Designing an antibody against Rpo11

The target is Rpo11, a subunit of the DNA-directed RNA polymerase of Halorubrum lacusprofundi.

Target sequence: MELRVIEKTDTELRIEIAGEDHTFMNVLKGVLLETDDVAAATYDMNPEQSGGQTEPVLTVKSESGDPLDVLAEGAESITDRTGALRDAVKAA

Starting antibody Fv: VH: QVQLVQSGAEVKKPGASVKVSCKASGYNFDEYLMHWVRQAPGQGLEWMGRIRPAIGLTKYAPRLQDRVTMTRDTSTSTVYMELSSLRSEDTAVYYCARLHEGTRSYWGQGTTVTVSS VL: DVVMTQSPLSLPVTLGQPASISCKSSQSLVDSSGITYLNWFQQRPGQSPRRLIYWASKRASGVPDRFSGSGSGTDFTLKISRVEAEDVGVYYCMQSRSYPYTFGQGTRLEIK

Predicted structure:
Amino acid sequence: MELRVIEKTDTELRIEIAGEDHTFMNVLKGVLLETDDVAAATYDMNPEQSGGQTEPVLTVKSESGDPLDVLAEGAESITDRTGALRDAVKAA
Amino acid sequence: QVQLVQSGAEVKKPGASVKVSCKASGYNFDEYLMHWVRQAPGQGLEWMGRIRPAIGLTKYAPRLQDRVTMTRDTSTSTVYMELSSLRSEDTAVYYCARLHEGTRSYWGQGTTVTVSS
Amino acid sequence: DVVMTQSPLSLPVTLGQPASISCKSSQSLVDSSGITYLNWFQQRPGQSPRRLIYWASKRASGVPDRFSGSGSGTDFTLKISRVEAEDVGVYYCMQSRSYPYTFGQGTRLEIK
Repeated sequence: MELRVIEKTDTELRIEIAGEDHTFMNVLKGVLLETDDVAAATYDMNPEQSGGQTEPVLTVKSESGDPLDVLAEGAESITDRTGALRDAVKAA
Repeated sequence: QVQLVQSGAEVKKPGASVKVSCKASGYNFDEYLMHWVRQAPGQGLEWMGRIRPAIGLTKYAPRLQDRVTMTRDTSTSTVYMELSSLRSEDTAVYYCARLHEGTRSYWGQGTTVTVSS
Repeated sequence: DVVMTQSPLSLPVTLGQPASISCKSSQSLVDSSGITYLNWFQQRPGQSPRRLIYWASKRASGVPDRFSGSGSGTDFTLKISRVEAEDVGVYYCMQSRSYPYTFGQGTRLEIK
């Protein structure tokens, strides 16, 4: 997974997430929409690219904080959920 | 232009409920949170809660969480705030507001709710 | 809940002179990334509020540069470099670091 910031303001982030598919991007959008400081989250699997890029693009709008922080919080939520599944499997 | 237009003034008796509407226009309704803030006569501002219109997810002020319900209708770009078990201290002007910090704040015109016995 | 305390509560000012309003929070409004979640709002007589400042010192879109915010941690100041007639109203600080969002009591600015 490679990250490249396309555009960032105080409250909006457009970021390319190389090497991920629709399933991961949809999970990420879902957890971001449950994050308290998120105003909006969307993704595009086939963005029209300046410079020839074809990787997925995520757009995150924070309500009040830094959109990079809310993205990191969303990623941590995915880690917590997959960790809980792994722990439950180990106890079986 | 972004506009938030609220329903008209209400007069209620103690114990009743009130439902205030806020119709949004001029922007993508699903892209911004909608907050509710009230102001009792001669008093300051009190945050009541907010809703994420895209999925209907709410967060309420703890003082009000047992009595307040916020909903939305995406087909009409409208948010609703319902306050139940009204008391005289609920007399206030009620505002819907788009408080996103990356843009201007946008507020409805306010809805006066009067609770009198 | 984070308590926001403003002073003064009433502020008479001569037209054209500077004004300064203080706000204190009961908890730090700075997060680990250094963002300070302090807002200033203005409410003119008979109108809905509007945001002036976010992140303690950033002016919201369309706000004149005579308004400036400063401060850190728990102590914050709104300054108006030169008060104009249209600045009459009530000013509120608000914290947006955690729910519930909370406002100061308000400072009524009046022209002498």

The site on the target consists largely of loops, with adjoining helix and strand residues. It takes in Asp10 and Thr11, most of the stretch from Leu33 to Ala40, Lys61 to Asp66, and Asp69. Antibody residues are marked HC (heavy chain) or LC (light chain) and numbered sequentially along each chain. All structures and outcomes here are computed predictions, not measurements, and real binding may differ. Each round makes one substitution in the current lead, the best design so far.

1. What happens with lysine in place of HC Leu57, a CDR-H2 residue that only grazes target Leu33 and Glu34? Result: Predicted binding is stronger, and this variant becomes the current lead. The lysine forms a salt bridge with target Glu34 and a hydrogen bond to its backbone. A long, positive side chain probably suits this acidic spot better than a hydrophobic one with little to rest against.

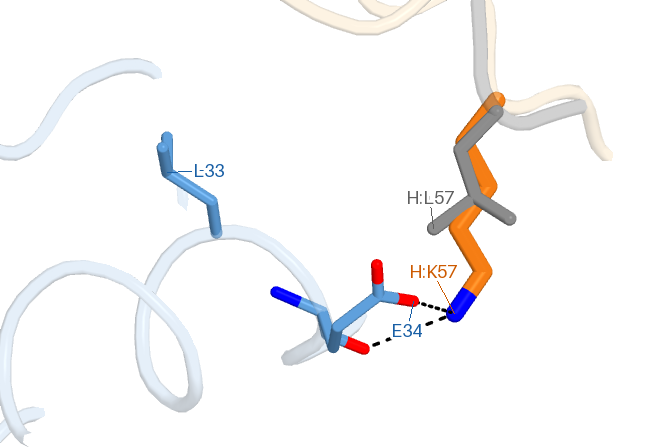
Lysine in place of HC Leu57 beside target Leu33 and Glu34, with the old side chain gray, the new one orange and target residues blue. In every panel, a dashed line is a polar contact in that particular model; only those that persist from model to model count as bonds in the text.

2. HC Arg50, in CDR-H2, makes a salt bridge with target Asp36 and a hydrogen bond to its backbone. How does asparagine in its place fare? Result: The modelled interface improves, and the substitution is kept. Asparagine has no lasting contact with the target, but HC Arg52 now bonds to the backbone of target Asp36 while HC Lys57 pairs with its charge. LC Lys58 stops packing against target Asp10. The benefit may come from letting neighbouring side chains engage the aspartate.

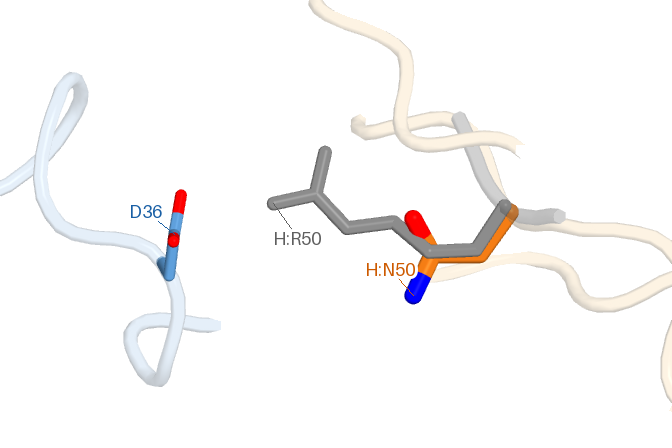
Asparagine in place of HC Arg50, with target Asp36.

3. What is the effect of asparagine in place of HC Leu33, which sits in CDR-H1 against target Ala39 and Glu63? Result: Predicted binding is probably weaker, so leucine stays. Asparagine touches the same residues and adds a hydrogen bond to the backbone of target Val38. Other contacts shift both ways, with HC His100 losing its backbone hydrogen bond to target Glu63 and LC Tyr99 its bond to target Asp36. A nonpolar side chain may seat these neighbours better.

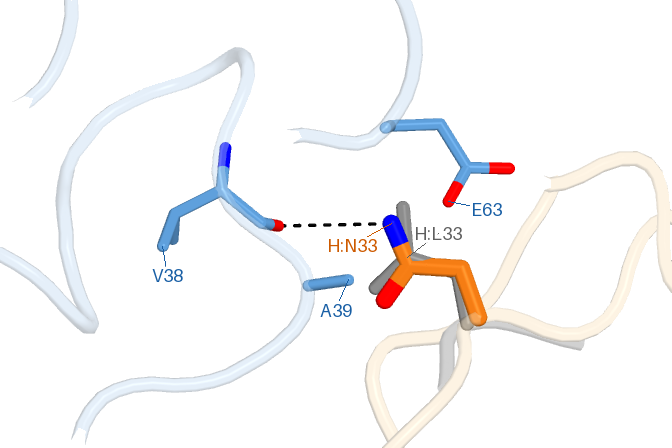
Asparagine in place of HC Leu33, with target Val38, Ala39 and Glu63.

4. HC Arg52, in CDR-H2, lies against target Leu33 and hydrogen-bonds to the target backbone at Leu33, Thr35, Asp36 and Val38. What does lysine in its place do? Result: The substitution is predicted to be tolerated, with no clear gain, and the current lead stands. Lysine retains these contacts except the bond to target Asp36, while some contacts elsewhere come and go. Either flexible, positive side chain seems able to serve this cluster of backbone carbonyls.

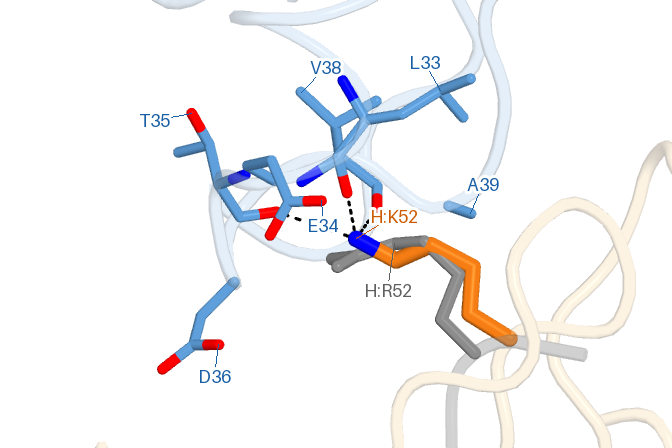
Lysine in place of HC Arg52, with target Leu33 to Asp36, Val38 and Ala39.

5. How does the design respond to leucine in place of LC Tyr37, the CDR-L1 residue resting on target Ser64 and Gly65? Result: The modelled interface probably deteriorates, and tyrosine is retained. Leucine hardly reaches either residue. Among other shifts, HC Arg52 loses its hydrogen bond to target Asp36, and HC Lys57 its salt bridge there. Leucine may be too short to cover the loop as tyrosine does.

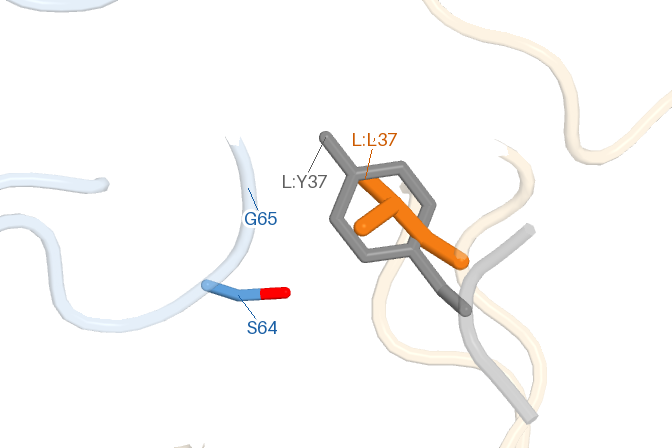
Leucine in place of LC Tyr37, with target Ser64 and Gly65.

6. What about tyrosine in place of HC Arg52, the hydrogen-bond donor to the backbone of target Leu33, Thr35, Asp36 and Val38? Result: This is predicted to be severely damaging, and arginine stays. The antibody can no longer be placed reliably on the target, so no new contacts can be described. A rigid, neutral ring presumably cannot reach the clustered carbonyls as arginine and lysine do.

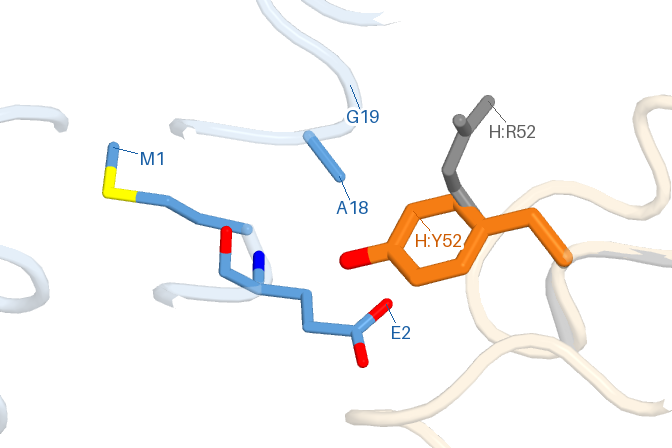
Tyrosine in place of HC Arg52, with the earlier binder overlaid on this round's pose and target Met1, Glu2, Ala18 and Gly19 drawn.

7. LC Tyr37 covers target Ser64 and Gly65. What follows from histidine in its place? Result: The prediction is that it probably impairs binding, so the current lead is unchanged. Histidine touches target Ser64 and hydrogen-bonds to its backbone, but neither it nor LC Ile35 now packs against target Gly65. Taken with the leucine variant, this suggests that tyrosine's broad coverage matters more than an added hydrogen bond.

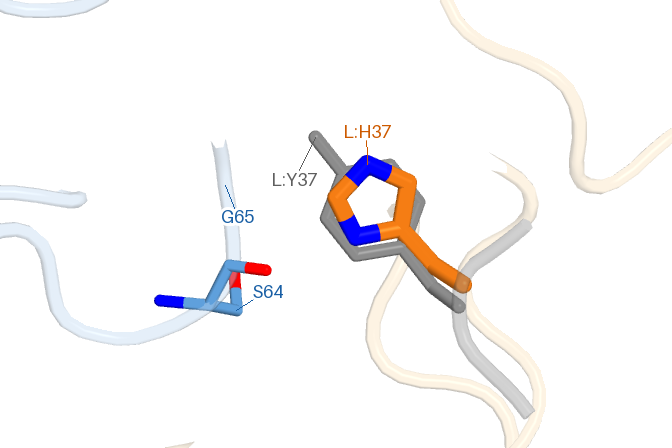
Histidine in place of LC Tyr37, with target Ser64 and Gly65.

8. What comes of arginine in place of LC Ile35, a CDR-L1 residue lying against target Gly65 and Asp66? Result: The substitution is predicted to be advantageous and joins the current lead. Arginine still touches target Gly65 and hydrogen-bonds to the target backbone at Asp10, Ser64 and Gly65. HC His100 and LC Trp55 gain packing against target Thr11, while LC Ser33 loses its bond to target Asp69 and LC Tyr54 lets go of target Asp10. Bridging two target loops probably outweighs those losses.

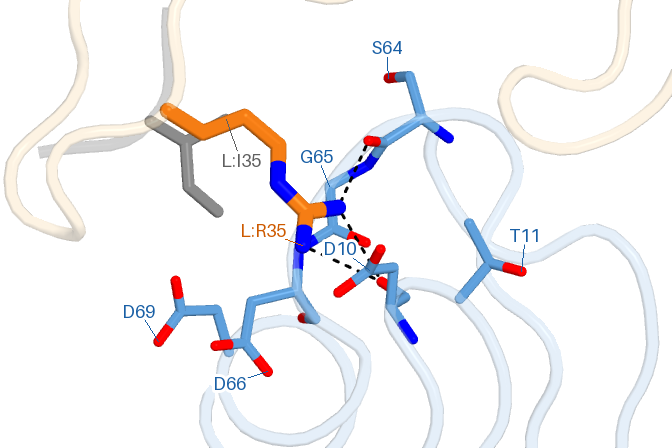
Arginine in place of LC Ile35, with target Asp10, Thr11, Ser64 to Asp66 and Asp69.

9. HC His100, in CDR-H3, nestles among target Thr11, Lys61 and Glu63. It hydrogen-bonds to the backbone of target Ser62, and its own backbone bonds to target Glu63. How does tyrosine in its place fare? Result: Predicted binding is far weaker, and histidine is kept. The modelled complex is too uncertain for its contacts to be read. The larger ring may not fit a snug, polar niche that accommodates histidine.

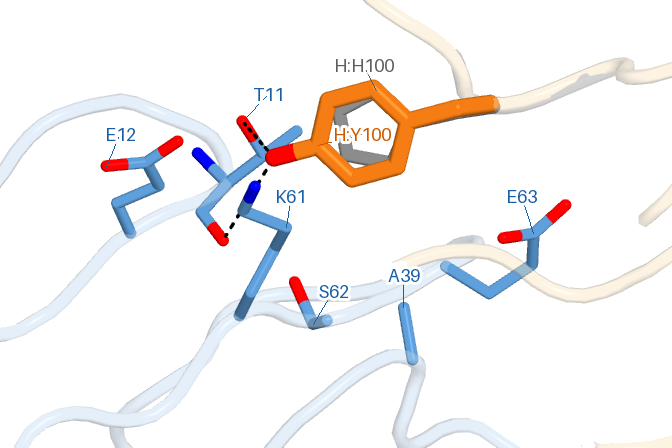
Tyrosine in place of HC His100, with target Thr11, Glu12, Ala39 and Lys61 to Glu63.

10. LC Trp55, in CDR-L2, leans on target Asp10 and Thr11 and hydrogen-bonds to the backbone of target Ser64. What happens with serine in its place? Result: The modelled interface deteriorates, so tryptophan remains. Serine makes no consistent contact, and among other changes HC His100 loses its packing against target Thr11. Serine is probably too small to span the two loops, where the indole offers both a broad surface and a hydrogen-bond donor.

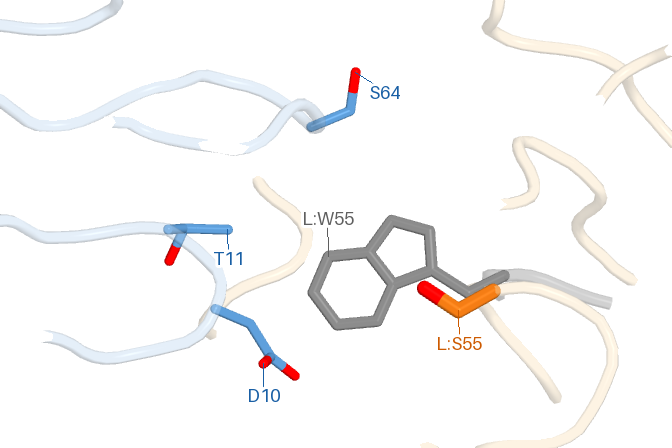
Serine in place of LC Trp55, with target Asp10, Thr11 and Ser64.

11. What is the effect of arginine in place of LC Asp31, a CDR-L1 residue close to the similarly charged target Asp69? Result: It is predicted to impair binding and is set aside. Arginine finds no stable partner on the target. LC Ser33 regains its bond to target Asp69, but HC Arg52 loses its bond to target Asp36 and HC Glu31 its packing against target Ala40. Reversing the charge creates no salt bridge, and the contacts do not clearly explain the decline.

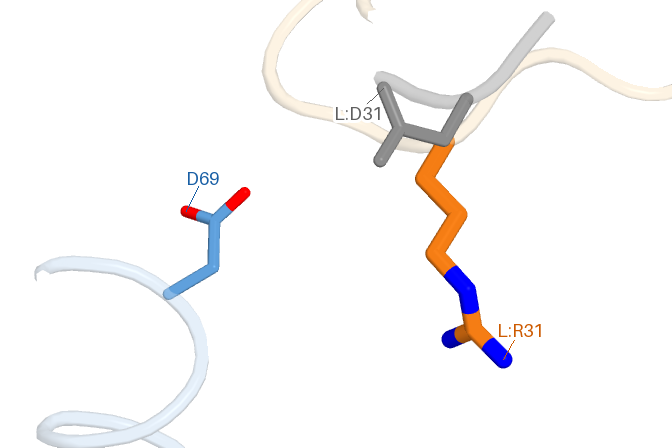
Arginine in place of LC Asp31, with target Asp69.

12. HC Glu101, in CDR-H3, touches target Ser64 and shares a backbone-to-backbone hydrogen bond with target Glu63. What does tyrosine in its place do? Result: Predicted binding is weaker, and glutamate stays. Tyrosine preserves those contacts, but packing is lost between HC Tyr32 and target Lys61, HC Leu33 and target Ala39, and HC His100 and target Thr11. The bulky ring may nudge the surrounding heavy-chain loops out of position.

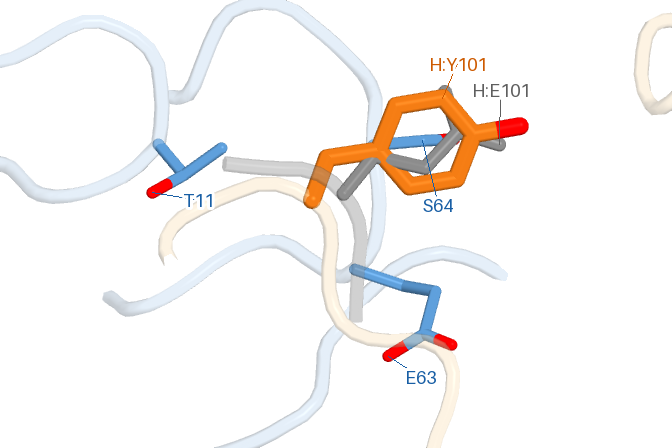
Tyrosine in place of HC Glu101, with target Thr11, Glu63 and Ser64.

13. What about glycine in place of HC Ser105, a CDR-H3 residue with no persistent target contact? Result: Predicted binding is essentially unchanged, and the current lead keeps serine. Glycine does not engage the target either, and only the packing of HC Glu31 against target Ala40 is lost. The side chain here probably contributes little to the interface.

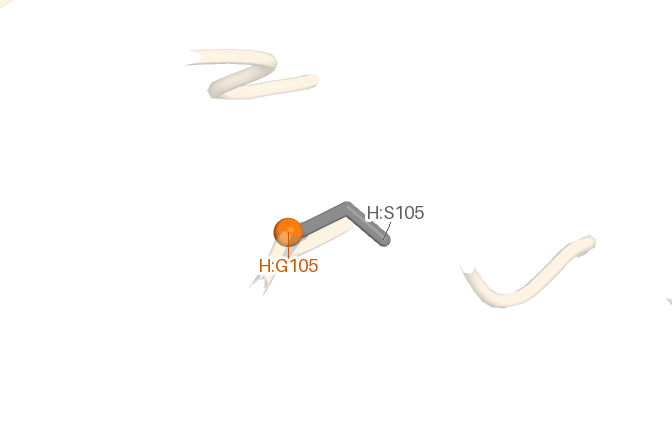
Glycine in place of HC Ser105, with no target residue near enough to draw.

14. LC Tyr99, in CDR-L3, rests against target Asp36 and hydrogen-bonds to its backbone. How does the design respond to asparagine in its place? Result: The substitution is predicted to be tolerated, but brings no advantage and is not adopted. Asparagine loses hold of the target, and the salt bridge from HC Lys59 to target Asp36 also goes. These contacts may be dispensable because HC Arg52 and HC Lys57 still engage that aspartate.

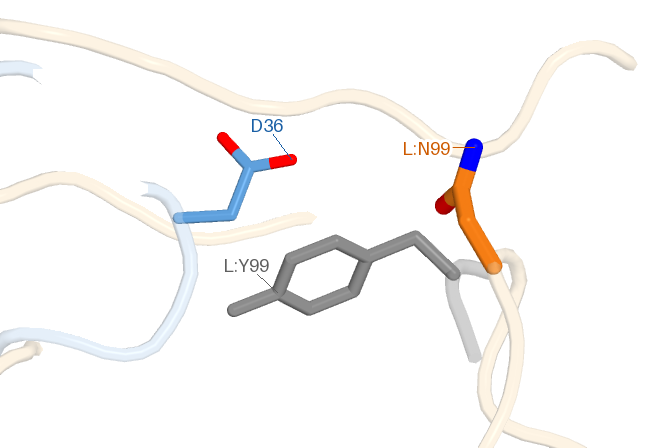
Asparagine in place of LC Tyr99, with target Asp36.

15. What follows from asparagine in place of HC Thr103, which lies in CDR-H3 without a regular partner on the target? Result: The modelled interface is about as good as before, and threonine stays. Asparagine likewise finds no partner. HC Lys59 gains packing against target Asp36, while HC Glu31 loses it against target Ala40. Exchanging small polar residues away from the contact surface probably matters little.

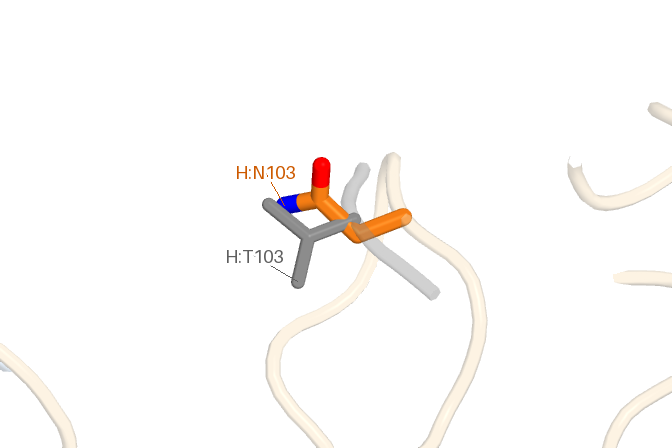
Asparagine in place of HC Thr103, with no target residue near enough to draw.

The best design overall is the lead from round 8, with lysine in place of HC Leu57, asparagine in place of HC Arg50 and arginine in place of LC Ile35. Its predicted binding is far stronger than that of the starting antibody, and its interface is modelled with confidence.

Final sequence: VH: QVQLVQSGAEVKKPGASVKVSCKASGYNFDEYLMHWVRQAPGQGLEWMGNIRPAIGKTKYAPRLQDRVTMTRDTSTSTVYMELSSLRSEDTAVYYCARLHEGTRSYWGQGTTVTVSS VL: DVVMTQSPLSLPVTLGQPASISCKSSQSLVDSSGRTYLNWFQQRPGQSPRRLIYWASKRASGVPDRFSGSGSGTDFTLKISRVEAEDVGVYYCMQSRSYPYTFGQGTRLEIK

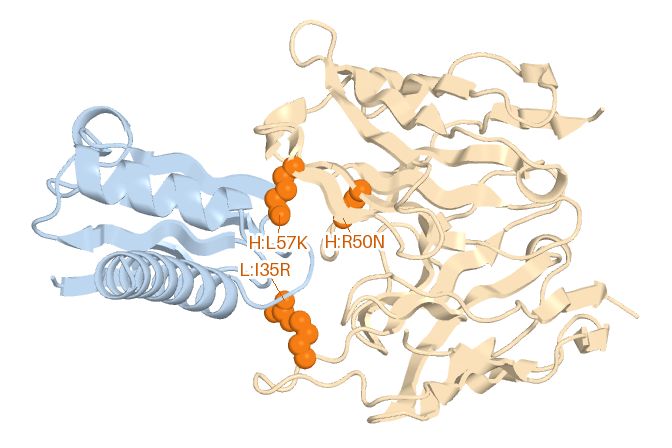
The whole final complex, with the target pale blue, the antibody pale orange and the side chains that differ from the start as orange spheres.

What does this target want from a binder? The predictions favor long, positive side chains where they can reach its acidic groups and backbone carbonyls. These are lysine at HC 57 beside target Glu34 and Asp36, arginine or lysine at HC 52 against the target backbone between Leu33 and Val38, and arginine at LC 35 between target Asp10 and the Ser64 loop. Positive charge is not favored everywhere: asparagine does better than arginine at HC 50, and aspartate better than arginine at LC 31.

Around target Lys61 to Gly65, the predictions favor histidine at HC 100, glutamate at HC 101 and tryptophan at LC 55, and probably tyrosine at LC 37 and leucine at HC 33. HC 103, HC 105 and LC 99 accept the substitutions tried. The changes to avoid are, above all, tyrosine at HC 52 or HC 100, followed by tyrosine at HC 101, serine at LC 55 and arginine at LC 31.